User: What chemical problem does this site pose for a nanobody?

Advisor: The target, an exostosin GT47 domain-containing protein from flowering plants, presents a surface of loops and helices where hydrophobic side chains lie beside acidic and basic ones. A binder has to cover the oily parts while giving nearby charges suitable partners. All structures and binding changes here are computed, not measured.

User: The target sequence is: MPRQLLAPAPPLASRPFLAFFAGGRHGHIRDQLLRHWKARDPDVFPVYEYDLPVGTNYYTFMRNARFCLCPSGHEVASPRVVEAIHAECVPVLVSDGHAPPFADVLRWEAFSVAVPAADIPRLREVLERIPAAEVERLRRGVQLPPERLDMFRMILHSVWLRRLNLRLDN

The starting nanobody is: QVQLQESGGGLVQPGGSLRLSCAASGSISSLLAVGWYRQVPGKERELVATIYRTGLLDFADSARGRFTISRGNAKNTVYLQMNNLKPEDTAVYYCWSRGDPYTSERTWGQGTQVTVSS

Predicted structure:
């Protein structure tokens, strides 16, 4: 567990960023995300291609953001989703419209927002229109009891490993 | 609505220092972000420095290491300390803020001129 997660997560009302992403152009969804949003409005909608400001890290930004963008590429259940949940940052699953993994056992709608990749050009508008009461409900959904959070991590870890194995079999 | 008033601009030689102040009409501690943009005539405003409600700081690359930003909550004032000033820092400096936790609308001050020349 990273050290900066020992402090209480900031309340939603004090978080200055609407959304945050940092990552490479691995796959078309991340490529579209970075083309549209990198460097566009860093004081509200920080989107970086790996190079975070000096003295910061992913957890610093996730704790300051209301939504954390999780584009699907190769890792819908990536470590970034678990890190976002730890920071009480609502995951935004950006995908080509396919159901998220294990939808029959994971109630993704209880703690995340799904956005089709076709909506990337309007992503800020889509997130801004989500009512504050709904964002707070989703944030409560990521505030799992320790026992359930550990189970959730193990489920996501299993999904991640299965996805890597499927790729290796190709 | 919060009103912002800048002061502390002026003429300074290269290598010199200036301290800008931004006085707010309301409580500065409730704002999500407060900071400084600057504008050279004919160009768009550019970020200089921001202090967020959570204490996170952000600086433009051109300001990093030379400028510091702080707030005096008791005085409802944000300060920009500018050291080792260069001619490229010549601009009108605008204080700005965001107070609405759900929108990204900004409130701007009227600006203060900083001129760096020999």
């Amino acid at each position: 567990m990273p050290r900066q997660l020992l402090a209480p997560a900031p309340p939603l009302a004090s978080r200055p960023f609407l959304a945050f992403f940092a990552g490479g152009r691995h796959g078309h969804i991340r490529d579209q995300l970075l083309r549209h949003w990198k460097a566009r409005d860093p004081d509200v909608f920080p989107v970086y291609e790996y190079d975070l400001p000096v003295g910061t890290n992913y957890y610093t930004f996730m704790r300051n953001a209301r939504f954390c963008l999780c584009p699907s590429g190769h890792e819908v259940a990536s470590p970034r989703v678990v890190e976002a949940i730890h920071a009480e940052c609502v995951p935004v699953l950006v995908s080509d419209g396919h159901a998220p993994p294990f939808a029959d056992v994971l109630r993704w709608e209880a703690f995340s927002v799904a956005v089709p990749a076709a909506d990337i050009p309007r992503l800020r508008e889509v997130l801004e229109r989500i009512p504050a009461a709904e964002v707070e409900r989703l944030r409560r959904g990521v505030q799992l009891p320790p026992e359930r959070l550990d189970m959730f991590r193990m489920i996501l870890h299993s999904v991640w490993l299965r996805r890597l194995n499927l790729r290796l079999d190709n | 609505q919060v009103q912002l008033q800048e002061s502390g601009g002026g003429l300074v030689q290269p290598g010199g220092s200036l301290r800008l102040s931004c006085a707010a009409s309301g409580s500065i501690s409730s704002l999500l972000a407060v900071g400084w943009y600057r504008q050279v005539p004919g160009k768009e405003r550019e970020l200089v420095a921001t202090i967020y409600r959570t204490g996170l700081l952000d600086f433009a690359d051109s300001a990093r290491g030379r400028f510091t930003i702080s707030r005096g909550n008791a005085k409802n004032t944000v300060y920009l300390q500018m050291n080792n000033l260069k001619p490229e820092d010549t601009a009108v400096y605008y204080c700005w803020s965001r107070g609405d936790p759900y929108t990204s609308e900004r409130t701007w001050g009227q600006g203060t001129q900083v001129t760096v020349s020999s």

Both are numbered sequentially, without an antibody scheme. Is it true that W96->F in the binder's CDR3 would leave binding unaffected?

Advisor: Yes, predicted binding is essentially unaffected. Either ring rests against the target's D43, although binder T54 loses its hold on target N64 and binder L32 its contact with target S14. The starting design remains the running best.

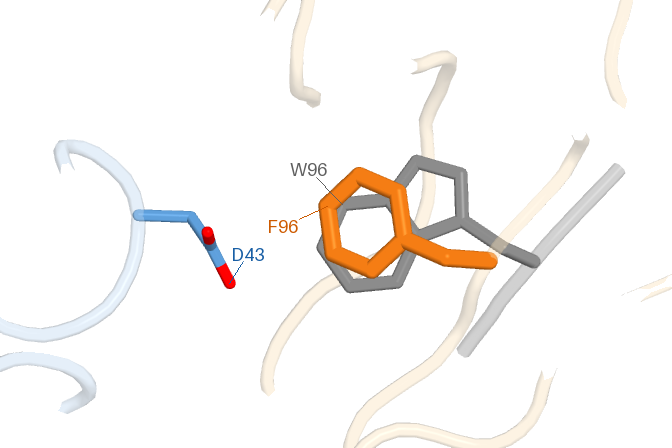
W96->F beside target D43, with the old side chain gray, the new one orange and target residues blue. Dashes in these pictures mark polar contacts in a single prediction; the text counts only contacts that most of the models share.

User: Determine whether binding rises after Y52->H, R53->G and L56->Y in CDR2.

Advisor: No, it is predicted to fall sharply, with no reliable bound arrangement. The original residues cover the target's S14, P16, F17 and T60. The trio may disrupt that largely hydrophobic fit, but no single change can be blamed.

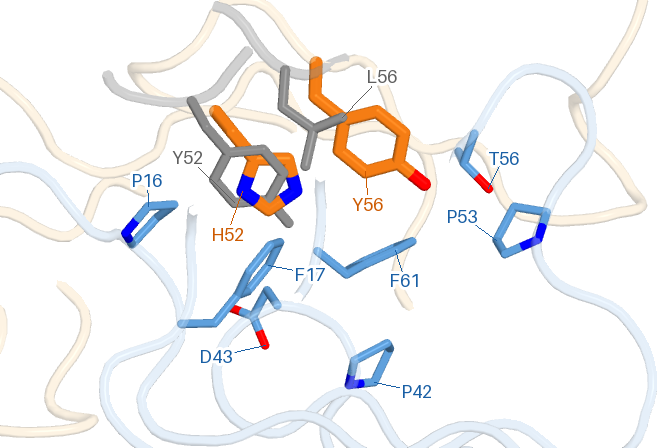
L56->Y and Y52->H near target P16, F17 and F61.

User: Do R53->H, L56->R and S104->D make this binder stickier?

Advisor: No, the modelled binder is far less sticky, and its placement is uncertain. A charge replaces the leucine lying on target F17 and T60, while CDR3 gives up a serine that hydrogen-bonds to target R124. Their effects cannot be separated from that of losing R53, which touches target S14.

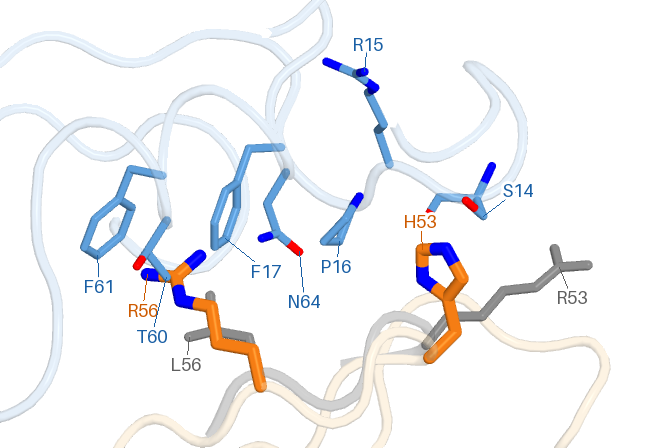
L56->R and R53->H overlaid near target S14, F17 and T60.

User: Would T54->H in CDR2 leave binding unaffected?

Advisor: No, computed binding drops steeply, leaving no dependable pose. Threonine nestles against target N64 and hydrogen-bonds to it. Histidine can form such bonds too, but its ring probably needs more room.

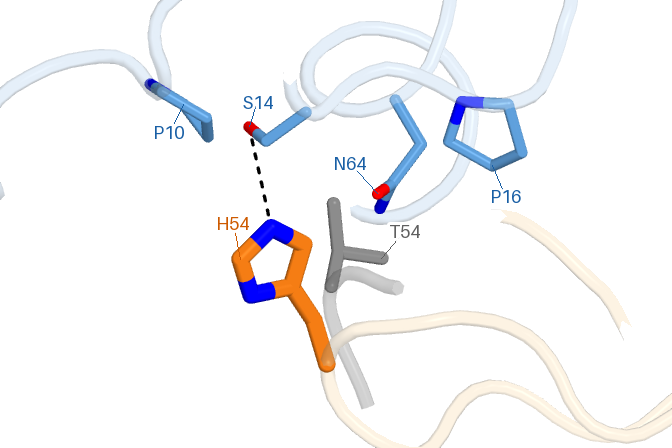
T54->H near target P10, S14 and N64.

User: Determine whether binding rises after R53->Q.

Advisor: No, predicted binding falls. Arginine lies against target S14, whereas glutamine only grazes A13 and S14. The shorter side chain seems to cover this helix less well.

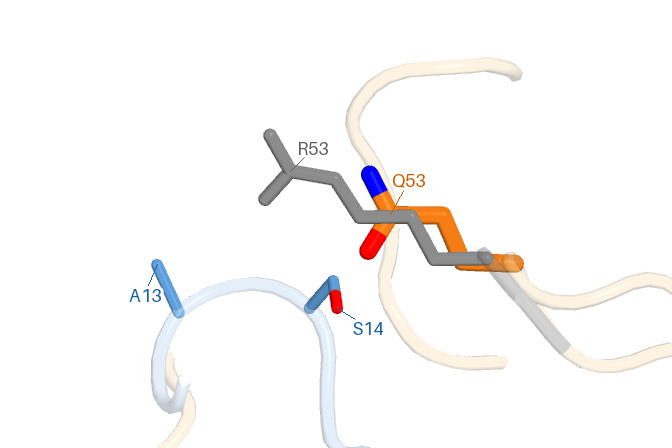
R53->Q beside target A13 and S14.

User: Does Y52->D make it stickier?

Advisor: No, it is expected to be much less sticky, with no convincing docked structure. Tyrosine covers target P16 and F17. Aspartate removes that ring and brings negative charge near target D43, both plausible costs.

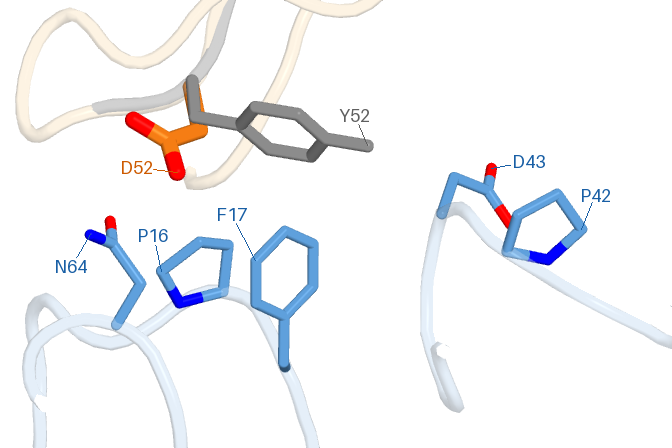
Y52->D overlaid near target P16, F17 and D43.

User: Is it true that P101->I in CDR3 would leave binding unaffected?

Advisor: No, predicted binding rises, and this becomes the running best. Proline offers a backbone hydrogen bond to target R66; isoleucine instead presses against P16, L18 and R66. Elsewhere, binder R53 gains a hydrogen bond to the target's A13 backbone and binder T54 reaches target P10. The added hydrophobic contact apparently outweighs several lost CDR3 contacts, including binder R106's salt bridge to target D41.

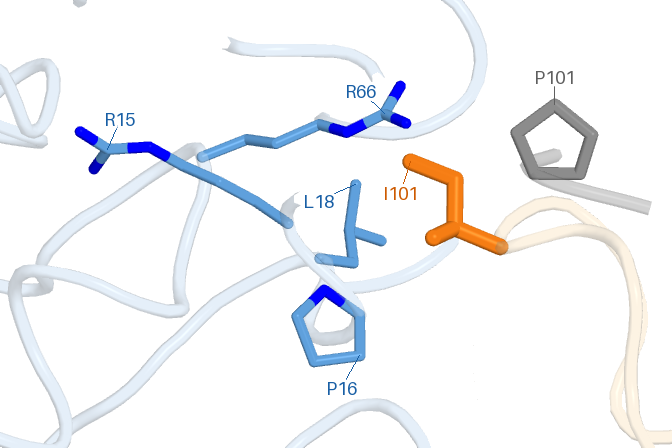
P101->I overlaid near target P16, L18 and R66.

User: Determine whether binding rises after Y52->M.

Advisor: No, it falls heavily in the prediction, and the binder has no clear placement. Methionine is hydrophobic, but its flexible chain may be a poor substitute for tyrosine's flat, hydroxyl-bearing ring against target P16 and F17.

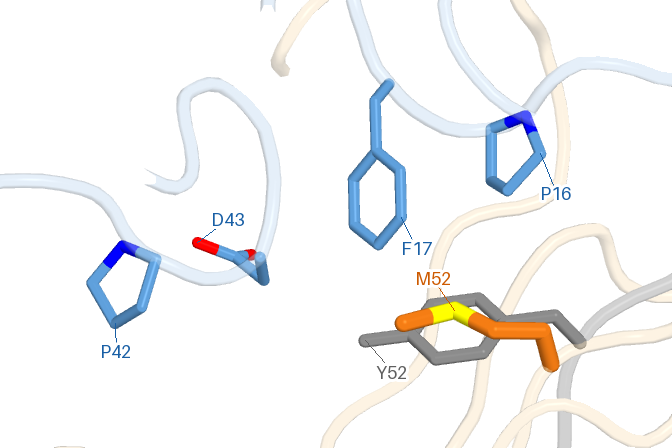
Y52->M near target P16, F17 and D43.

User: Does T103->S in CDR3 make it stickier?

Advisor: Yes, it is predicted to be stickier, and joins I101 in the running best. Threonine only brushes target V44 and R124, and serine only R124, so local contacts explain little. Binder Y52 gains a hydrogen bond to target D43, perhaps because dropping a methyl group lets the loops settle differently.

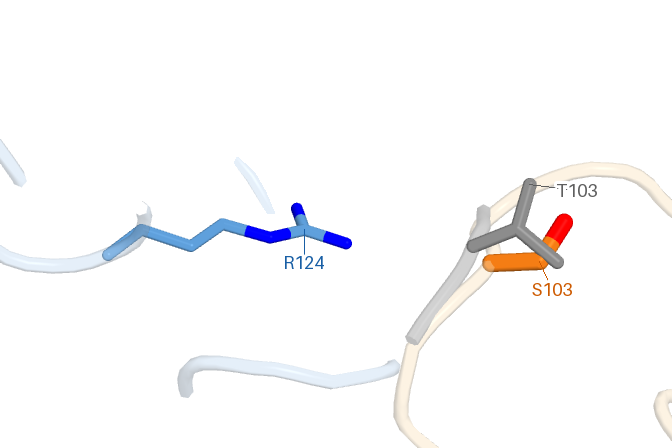
T103->S beside target R124.

User: Would R98->H in CDR3 leave binding unaffected?

Advisor: No, modelled binding drops greatly and the pose becomes unreliable. Arginine hydrogen-bonds to the target backbone at P16 and D43, forms a salt bridge with D43 and leans on V44. Shorter and mostly neutral, histidine probably cannot span those partners.

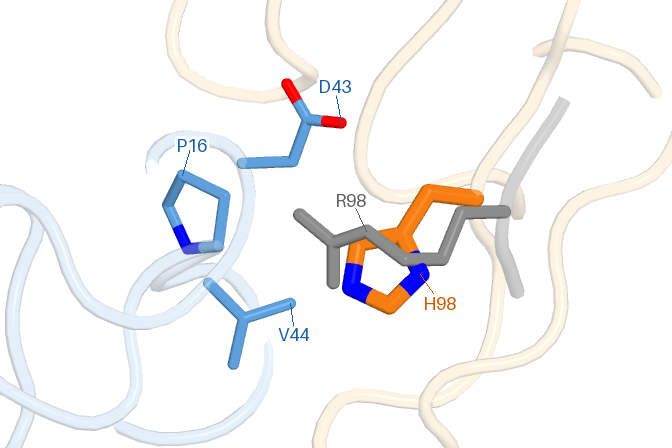
R98->H near target P16, D43 and V44.

User: Determine whether binding rises after Y52->F.

Advisor: No, the prediction is a steep fall, without a trustworthy complex. Phenylalanine keeps a ring for target P16 and F17 but lacks the hydroxyl now bonded to D43. Together with the aspartate and methionine results, this suggests that both ring and hydroxyl matter.

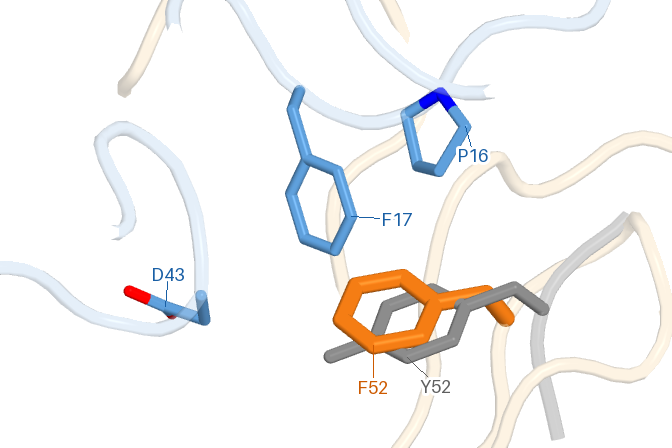
Y52->F near target P16, F17 and D43.

User: Does S104->I make it stickier?

Advisor: No, it is computed to be far less sticky, with no settled pose. Serine has no consistent target contact by now, so lost contacts do not explain this. A branched, oily group may suit the charged surroundings of target R124 and E128 poorly.

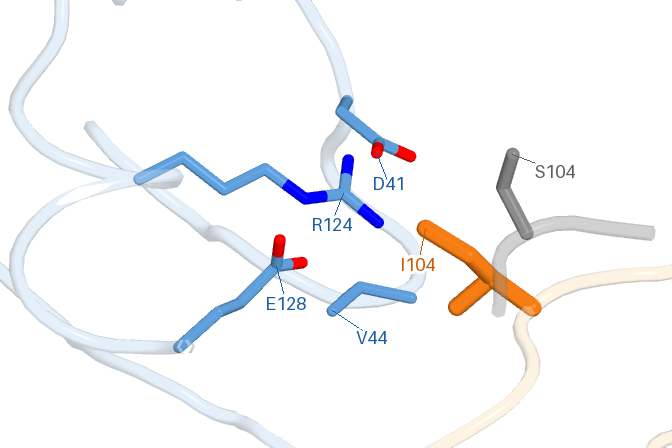
S104->I overlaid near target D41, R124 and E128.

User: Is it true that A33->W in CDR1 would leave binding unaffected?

Advisor: No, predicted binding drops sharply, and no credible pose emerges. Alanine just skims target D43. A bulky indole probably crowds the binder residues gathered around that aspartate.

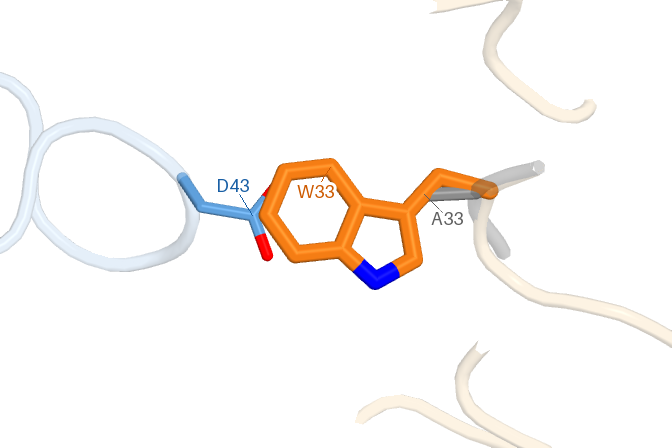
A33->W overlaid beside target D43.

User: Determine whether binding rises after L32->G, also in CDR1.

Advisor: No, a large fall is predicted, with the binder's position in doubt. Leucine sits on target S14 and P16. Glycine removes that cover and may also loosen the loop.

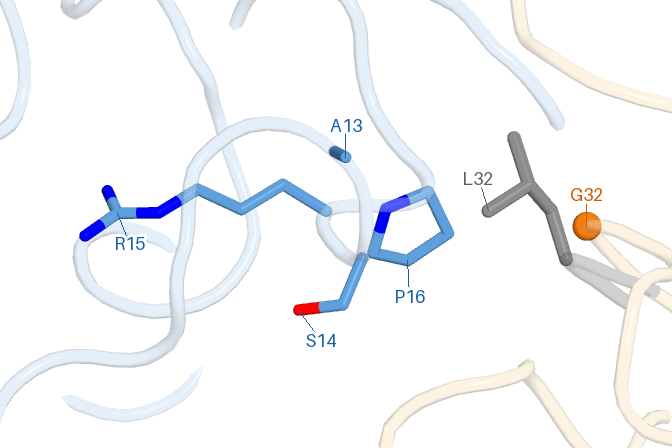
L32->G near target S14 and P16.

User: Does R106->S in CDR3 make it stickier?

Advisor: No, it is much less sticky in the model, which finds no firm placement. Arginine forms a salt bridge with target D43, and serine has neither the charge nor the reach to replace it.

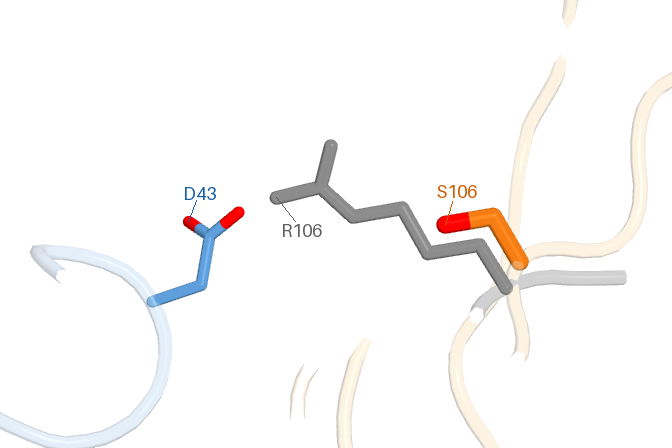
R106->S beside target D43.

User: Would L57->T and D58->L in CDR2, together with S104->R, leave binding unaffected?

Advisor: No, predicted binding rises, and all three enter the running best. Position 57 makes no lasting target contact either way. D58 hardly reaches target P53, whereas L58 rests on target F61, a natural hydrophobic pairing. R104 forms a salt bridge with target E128 and lies against R124 despite their like charges. Either new contact could help, but the credit belongs to the set.

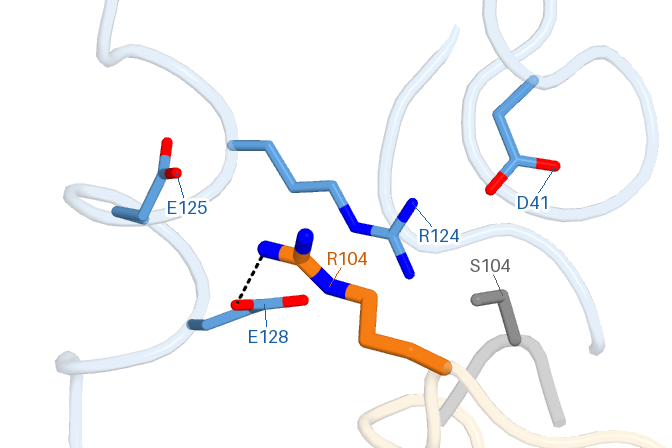
S104->R near target R124, E125 and E128.

User: Determine whether binding rises after T54->Q, R98->F and I101->Y.

Advisor: No, computed binding falls a long way, with no dependable arrangement. The changes disturb T54's hydrogen bond to target N64, R98's bonds to the target backbone and I101's fit against target F17, L18 and R66. Phenylalanine cannot make arginine's side-chain bonds, but any of the three could be responsible.

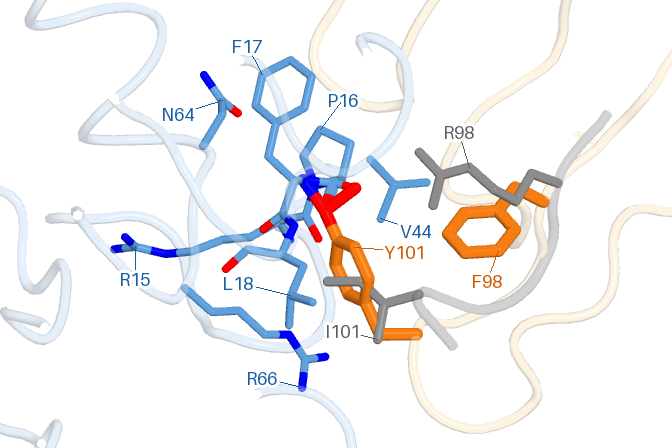
I101->Y and R98->F near target P16, L18, V44 and R66.

User: Does R104->Y make it stickier?

Advisor: No, it is predicted to be far less sticky. Tyrosine touches and hydrogen-bonds to both target R124 and E128, and binder Y102 gains a hydrogen bond to target R66, so the contacts alone do not explain the drop. Losing the salt bridge to E128 may cost more than these bonds return.

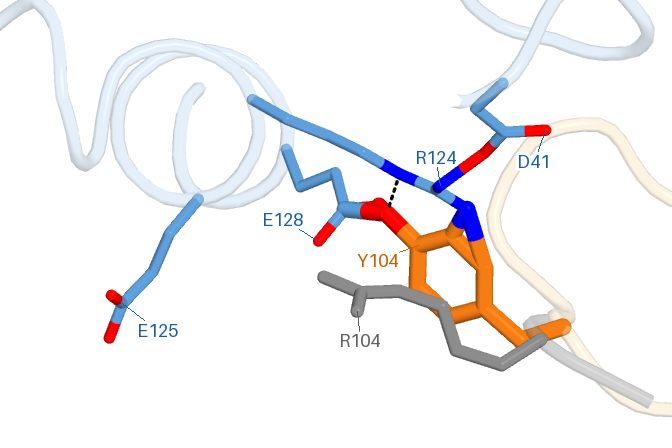
R104->Y near target R124 and E128.

User: Which design is best overall?

Advisor: The one carrying P101->I, T103->S, L57->T, D58->L and S104->R. Its predicted binding is far better than the start's, and its interface is modelled with confidence.

Its sequence is: QVQLQESGGGLVQPGGSLRLSCAASGSISSLLAVGWYRQVPGKERELVATIYRTGLTLFADSARGRFTISRGNAKNTVYLQMNNLKPEDTAVYYCWSRGDIYSRERTWGQGTQVTVSS

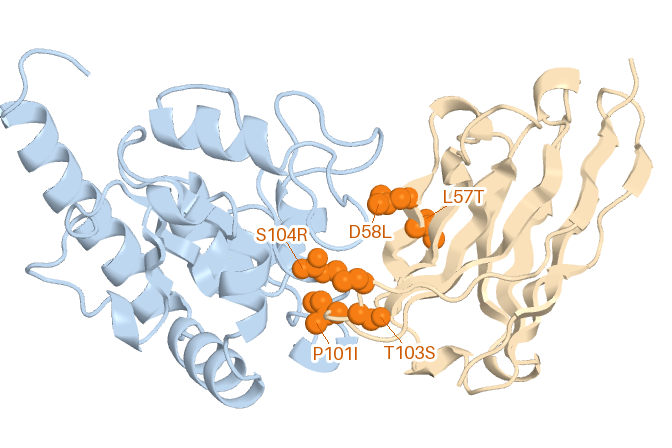
The final complex, with the target pale blue, the binder pale orange and side chains that differ from the start as orange spheres.

User: What does this target want from a binder?

Advisor: The predictions favor hydrophobic cover over the target's stretch from S14 to L18, supplied by binder L32, Y52 and I101, with the long R53 alongside. Position 52 favors tyrosine specifically, although its hydrogen bond to target D43 is absent from the final model. Compact, polar T54 suits target N64. Binder L56 and L58 cover target F17 and F61, though neither is tested alone.

On the charged side, the predictions favor arginine at binder 98 for the target backbone at P16 and D43, at 106 for target D41 and D43, and, less certainly, at 104 for target E128. Serine is preferred to threonine at 103, and 96 accepts either tryptophan or phenylalanine.

They argue against large rings at binder 33 and 54, isoleucine or tyrosine at 104, stripping the side chain from 32, and trading the interface arginines for shorter or neutral residues.